# Mutations in a minibinder against a Dialister flavodoxin-like protein

The target was a flavodoxin-like fold domain-containing protein from Dialister.

Target sequence: MAKVIVISGHPHLERSIMNKTILEELKKAAESGASIAIDDIAEKGCCHLDVAVEQALLKEADTIVFQFPVYWFNAPAMLKHWYEEVFTPGFAHGEGASGLKGKKLIISATAGAPDGAYSTAGMGHTLDEFFDNFYVMAAMTGMEMAKPILTYGAMFIPGVSTEADKEKLVALAKEHAKKLLCEIGD

Starting binder sequence: GRFEKKVKEVANEVGEFMGAKDDPDMMALFERMARKFLKKHGINDGKTPEELAKDLIMENLDFMQRLN

This is the structural model for those sequences.
Amino acid sequence: MAKVIVISGHPHLERSIMNKTILEELKKAAESGASIAIDDIAEKGCCHLDVAVEQALLKEADTIVFQFPVYWFNAPAMLKHWYEEVFTPGFAHGEGASGLKGKKLIISATAGAPDGAYSTAGMGHTLDEFFDNFYVMAAMTGMEMAKPILTYGAMFIPGVSTEADKEKLVALAKEHAKKLLCEIGD
Amino acid sequence: GRFEKKVKEVANEVGEFMGAKDDPDMMALFERMARKFLKKHGINDGKTPEELAKDLIMENLDFMQRLN
């Protein structure tokens, strides 16, 4: 019975350094007794989503984590599709809805670009600004959103990045997982 | 030489756009990216380092998402 459900929104987790490492660290915590379950929605496919199963997982949890890479300034399309399908009237919002009310929402995201790119001097907008949509969604569904856990500069360029670069990304992902576990753990 | 000077100029412009000029690891990565880009496309004296940096970024937009 998991108190925390982690929705893995990476569409190709097998290719990931950051999200794959973060989820591996969360699995280690679960094996050590943390009440964490991981829902790898990429393996479920967009056209075969069993909404009732997803809603049952959410009902059992006190904390919901969206773990994903930033694609085009927000969640990957697959994760967006998942909560569009799962967050139905009568469950997530509308008259009598209680499926999400009072739960904690944690946005846990990794970005390829460095934090300076998400600034006035860079693109003119912060990643927090792009994530305002999550704050509104949490309010509309009765969830309490924690401050997002964000890691920047997670770039690996095939043919350019080295094994040492990969080792640094693995370390960065482990530090991200520590922050996430701290936020989860009380 | 002329090639290496252009590599550094383009890498500096990428660093400026990305707000990462003070991050030596990122700047080293950008320099390697600029070198590969300029080997592929040439120095192209018809474009400024800033224009070449934007071309480099646009050609590699997906790298911000890969292995993330």

All structures and binding effects described here were computed by a predictive model, and none was measured experimentally.

## Binder helices 2 and 3

The first trial introduced p.Met64Lys into binder helix 3, where methionine had only grazed target Gly112 and Ala113. Predicted affinity decreased, and the starting design remained the incumbent. The variant could not be placed reliably, so its contacts were unknown, but a charge may have been costly beside these small, uncharged residues.

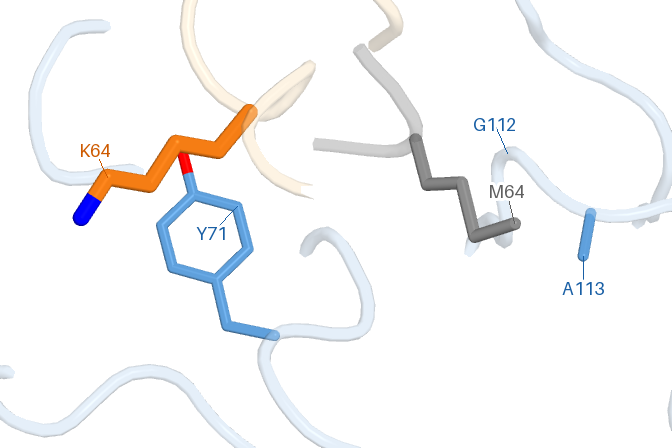
Mutation p.Met64Lys, overlaid on the earlier pose, with the old side chain in gray, the new one in orange, and target Tyr71, Gly112 and Ala113 in blue. The close-ups each come from a single predicted structure, whose polar contacts are dashed; the text follows the consensus of the predictions, so the two can differ.

In helix 2, p.Arg32Glu replaced an arginine that formed a salt bridge with target Asp165 and a hydrogen bond to the backbone of target Val160. The mutation decreased predicted affinity and was dropped. Glutamate made neither bond and merely brushed Val160, and its negative charge was probably repelled by Asp165.

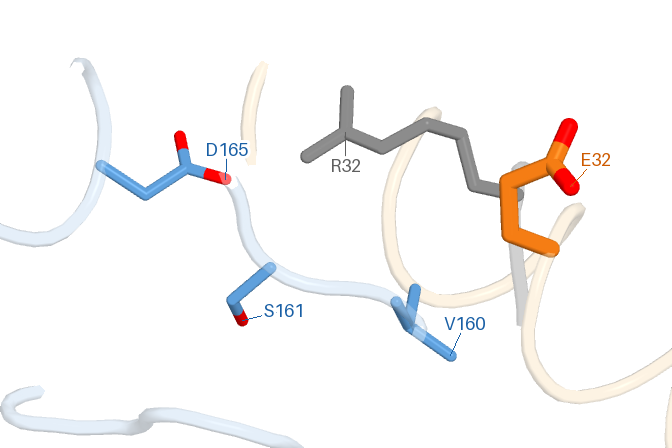
Mutation p.Arg32Glu beside target Val160, Ser161 and Asp165.

Also in helix 2, p.Met26Tyr altered a residue resting against target Pro114 and Met155. Predicted affinity was essentially unchanged, so the incumbent stood. Tyrosine kept both contacts and added target Gly153, while binder Asn60 reached target Ile157. The site apparently had room for a ring but gained little from it.

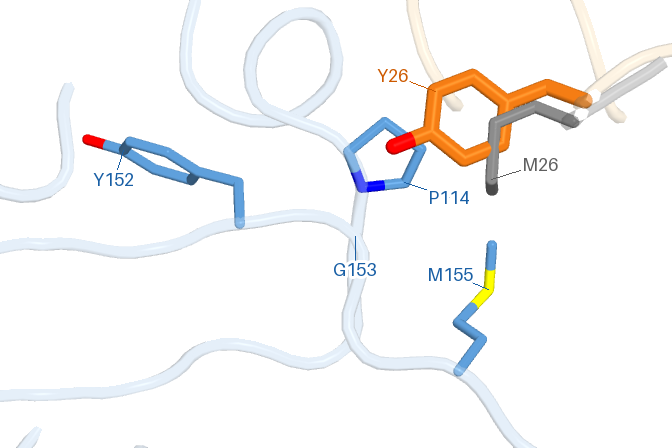
Mutation p.Met26Tyr with target Pro114, Tyr152, Gly153 and Met155.

With p.Met64Phe, an aromatic ring replaced the methionine lying loosely beside target Gly112 and Ala113. Predicted affinity increased, and this variant became the incumbent. Phe64 sat against target Ala113 and Met155 and formed a backbone-to-backbone hydrogen bond with Ala113. Binder Gln65 newly engaged target Trp72 and Phe73, although binder Met26 and Phe30 lost contact with Met155. The rigid, nonpolar ring probably filled this space better and settled the end of helix 3.

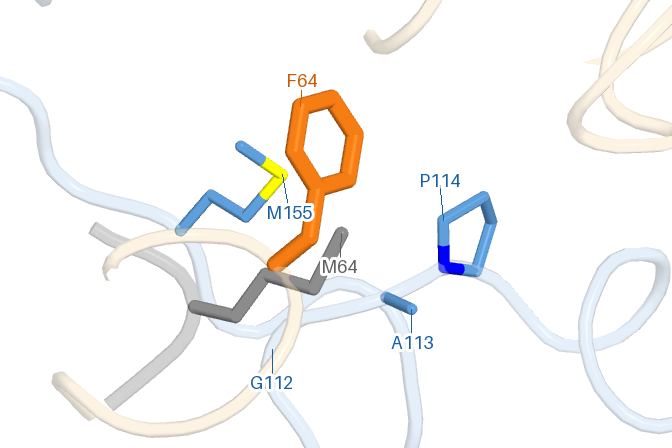
Mutation p.Met64Phe among target Gly112, Ala113, Pro114 and Met155.

The next trial paired p.Lys36Ile with p.Phe63Leu. Binder Lys36 had lightly touched target Pro158 and Val160, while binder Phe63 lay against target Ile157 and Pro158. Predicted affinity decreased sharply, and both mutations were discarded. Ile36 only skimmed Val160, Leu63 retained Ile157 alone, and binder Phe64 lost its hold on target Ala113. Removing the ring may have unseated helix 3, but neither mutation was tested separately.

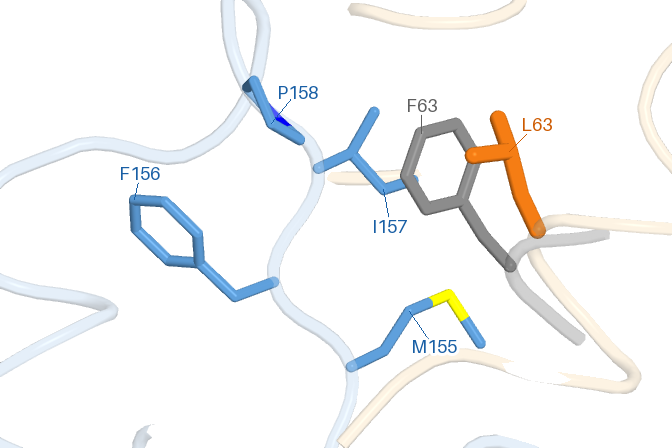
Mutation p.Phe63Leu near target Met155, Phe156, Ile157 and Pro158.

Mutations p.Leu29Trp and p.Arg66Ile were also made together. Leu29, in helix 2, had marginal contact with target Met155, Val160, Ser161 and Asp165, and Arg66, in the binder's tail, leaned on target Tyr71. A large decrease in predicted affinity left the incumbent in place. No dependable binding arrangement emerged, so contacts could not explain the result. Crowding by the bulky tryptophan and loss of the Tyr71 contact were both possible.

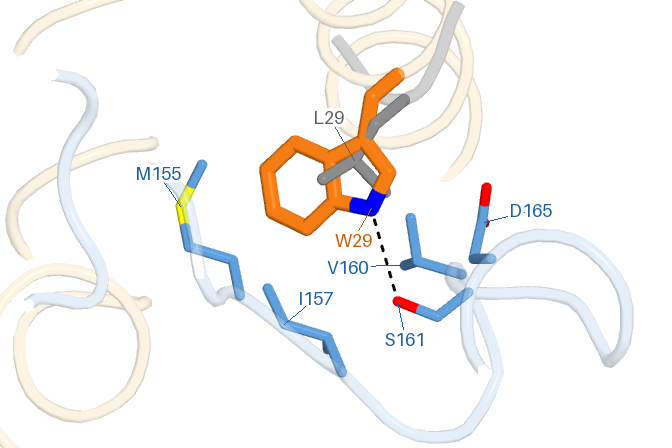
Mutation p.Leu29Trp with target Met155, Ile157, Val160, Ser161 and Asp165.

## The target surface around Trp72, Ala113 and Asp165

Mutation p.Gln65Ala shortened a helix 3 residue that lay against target Trp72 and Phe73 and shared a backbone hydrogen bond with Trp72. Predicted affinity decreased, so glutamine stayed. Alanine preserved the interactions with Trp72 but no longer reached Phe73, suggesting that this aromatic patch favored a longer side chain.

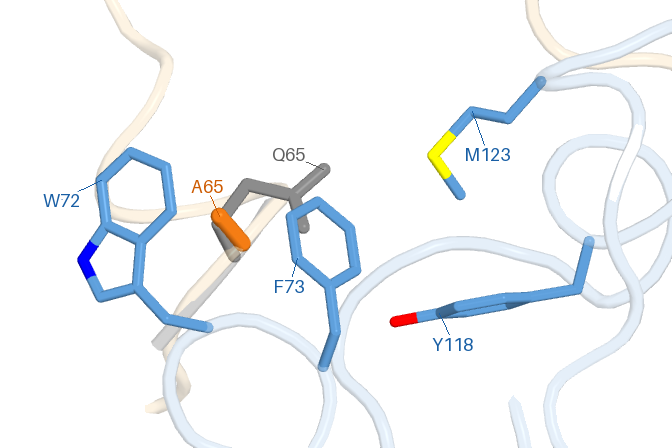
Mutation p.Gln65Ala facing target Trp72, Phe73, Tyr118 and Met123.

Next, p.Phe64Tyr added a hydroxyl to the binder ring seated against target Ala113 and Met155. Predicted affinity decreased, and phenylalanine was retained. Tyrosine still met Met155 but lost both the packing and the backbone hydrogen bond with Ala113. The polar hydroxyl was probably hard to accommodate in this largely nonpolar site.

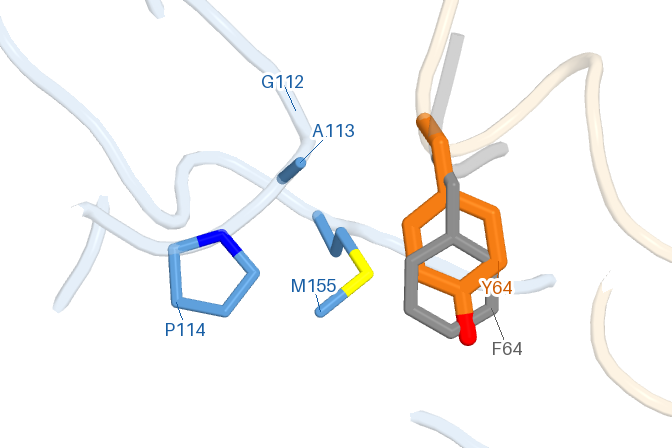
Mutation p.Phe64Tyr among target Gly112, Ala113, Pro114 and Met155.

Mutation p.Arg32Gly removed the binder side chain that bonded to target Val160 and Asp165 and, in the incumbent, also touched target Thr162. The decrease in predicted affinity was large, and the variant was set aside. Glycine kept only faint contact with Val160, and binder Asn68 lost hydrogen bonds to target His10 and Thr110. Besides stripping away contacts, the flexible glycine may have destabilized helix 2.

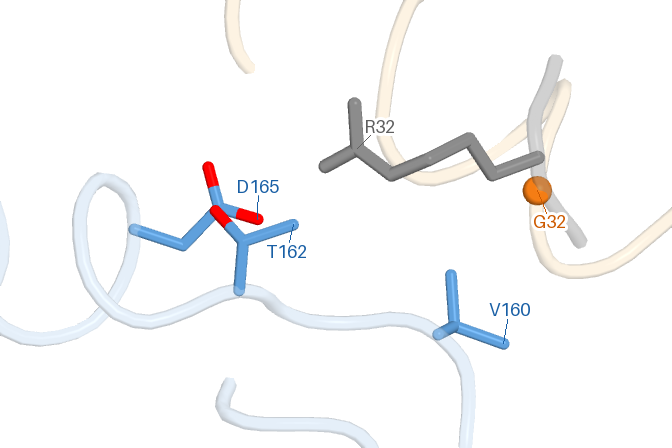
Mutation p.Arg32Gly beside target Val160, Thr162 and Asp165.

The following trial combined p.Phe64Met with p.Arg66Leu, altering the binder residues against target Ala113 and Met155 and against target Tyr71, respectively. The pair decreased predicted affinity and was not adopted. Met64 kept Met155 but lost Ala113, Leu66 traded Tyr71 for a backbone hydrogen bond to target His10, and binder Gln65 disengaged from target Trp72. Losing the ring probably contributed, given the earlier comparison of methionine and phenylalanine, while leucine's share was unresolved.

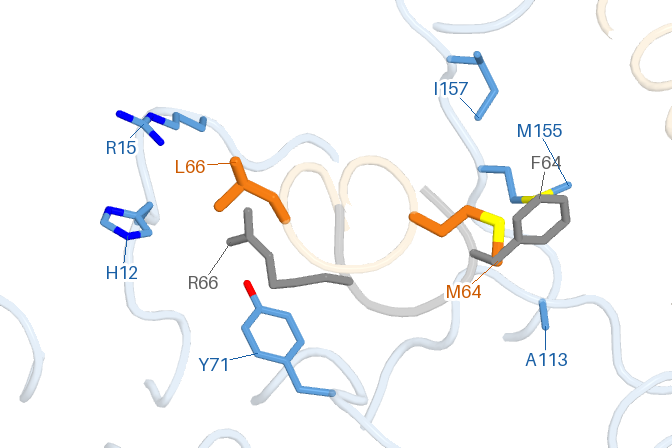
Mutations p.Phe64Met and p.Arg66Leu, with the old binder overlaid on the new pose, near target His12, Arg15, Tyr71, Ala113, Met155 and Ile157.

Mutation p.Gln65Leu replaced the binder glutamine spanning target Trp72 and Phe73. Predicted affinity increased, and Leu65 joined Phe64 in the incumbent. Leucine touched the same residues and kept the backbone hydrogen bond with Trp72. With no new partners, the gain probably reflected a better match between a nonpolar side chain and the aromatic rings.

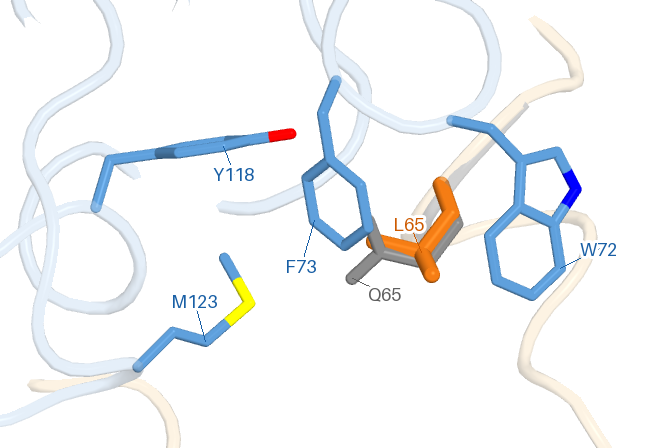
Mutation p.Gln65Leu facing target Trp72, Phe73, Tyr118 and Met123.

## The end of binder helix 1 and the other helices

Mutation p.Gly19Lys, in the loop after helix 1, was tested with p.Phe63Tyr. Binder Gly19 had scarcely reached target Gly116, and binder Phe63 rested on target Ile157 and Pro158. Predicted affinity increased, and both mutations entered the incumbent. Lys19 extended across target Gly116, Ala121 and Gly122, while Tyr63 kept the ring's existing partners. The lysine's added reach was a plausible cause, but the two contributions could not be separated.

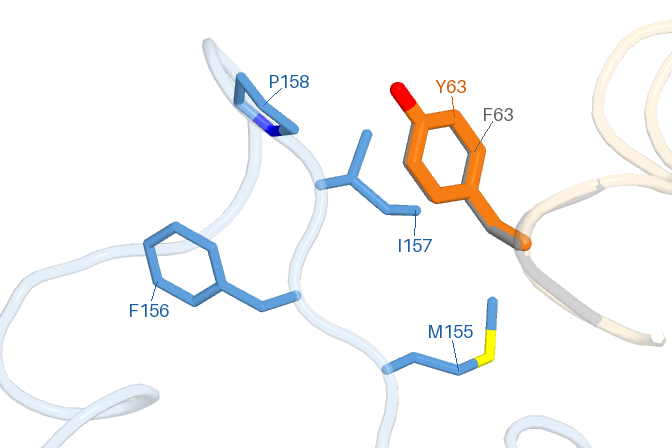
Mutation p.Phe63Tyr near target Met155, Phe156, Ile157 and Pro158.

Adjacent binder residues were then changed by p.Met18Arg and p.Lys19Thr. Met18 touched target Pro114 and shared a backbone hydrogen bond with target Ala117, while Lys19 covered target Gly116, Ala121 and Gly122. Predicted affinity decreased steeply, and neither mutation was kept. Arg18 preserved methionine's contacts, whereas Thr19 reached only Gly116. The shorter side chain at position 19, a charge beside Pro114, or both could have been responsible.

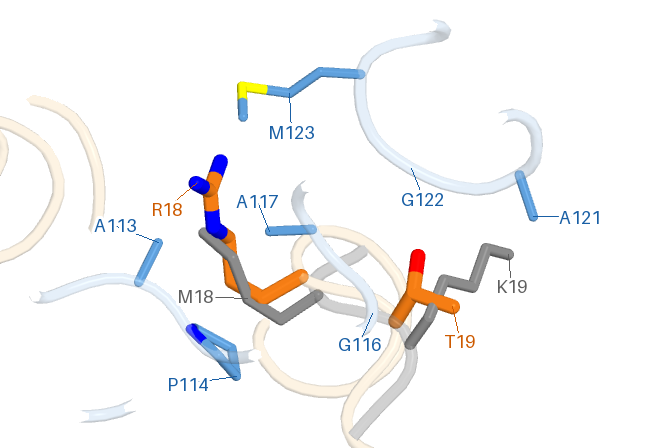
Mutations p.Met18Arg and p.Lys19Thr along target Pro114, Gly116, Ala117, Ala121 and Gly122.

On its own, p.Met18Ala trimmed the binder methionine that engaged target Pro114 and Ala117. Predicted affinity held about level, and the incumbent was retained. Alanine maintained both the Pro114 contact and the backbone hydrogen bond, suggesting that most of the methionine side chain was dispensable.

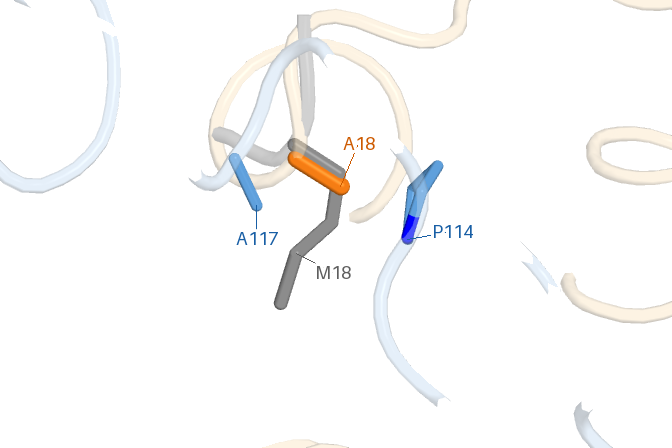
Mutation p.Met18Ala beside target Pro114 and Ala117.

Another trial coupled p.Phe17Tyr with p.Arg32Met. Binder Phe17 had grazed target Gly122, and binder Arg32 bonded to target Val160 and Asp165. There was no appreciable change in predicted affinity, and the incumbent stayed. Tyr17 had no stable target contact, Met32 only brushed Val160 and Asp165, and binder Met26 gained target Gly153. Unless tyrosine compensated, the salt bridge was apparently not essential when a long, uncharged, helix-compatible residue took arginine's place.

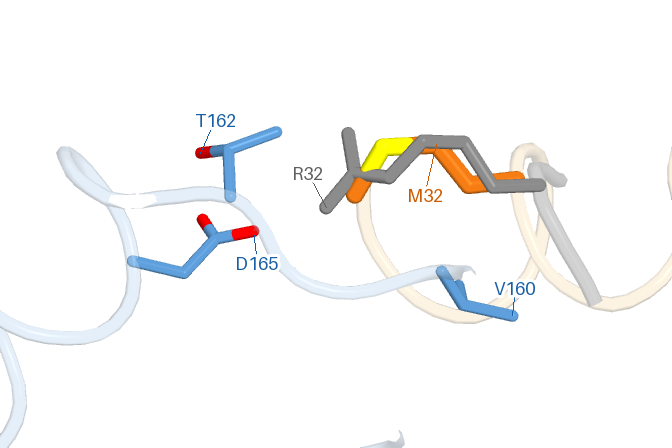
Mutation p.Arg32Met beside target Val160, Thr162 and Asp165.

## The interface as a whole

The best design carried p.Gly19Lys, p.Phe63Tyr, p.Met64Phe and p.Gln65Leu. Its predicted affinity was far higher than that of the starting design, and its interface was modelled with confidence.

Final binder sequence: GRFEKKVKEVANEVGEFMKAKDDPDMMALFERMARKFLKKHGINDGKTPEELAKDLIMENLDYFLRLN

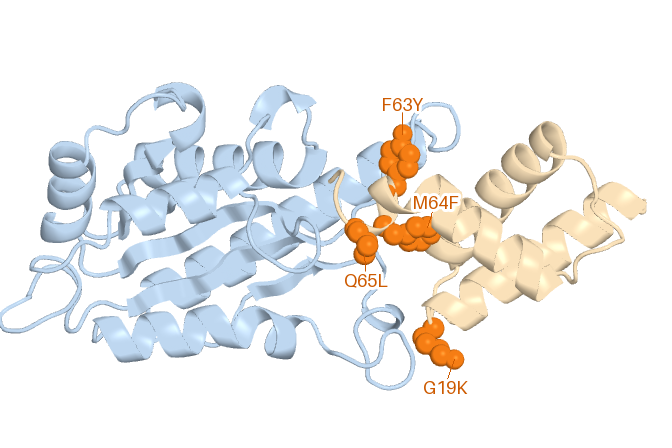
The final complex, with the target in pale blue, the binder in pale orange, and side chains that differ from the start as orange spheres.

The predictions most clearly favored nonpolar side chains at the end of binder helix 3: phenylalanine at position 64 against target Ala113 and Met155, and leucine at 65 against target Trp72 and Phe73, each supported by a backbone hydrogen bond. Paired mutations gave more tentative support to an aromatic ring at binder position 63 over target Ile157 and Pro158, lysine at 19 reaching target Ala121 and Gly122, and arginine at 66 beside target Tyr71. Binder position 32, facing target Asp165, suited arginine and appeared to tolerate methionine, while positions 18 and 26 accepted alanine and tyrosine, respectively.

The predictions disfavored lysine or tyrosine at binder position 64, alanine at 65, and glutamate or especially glycine at 32. Overall, they favored a binder that covered the target's nonpolar patches with ample nonpolar side chains, preserved its backbone hydrogen bonds, and kept negative charge away from target Asp165.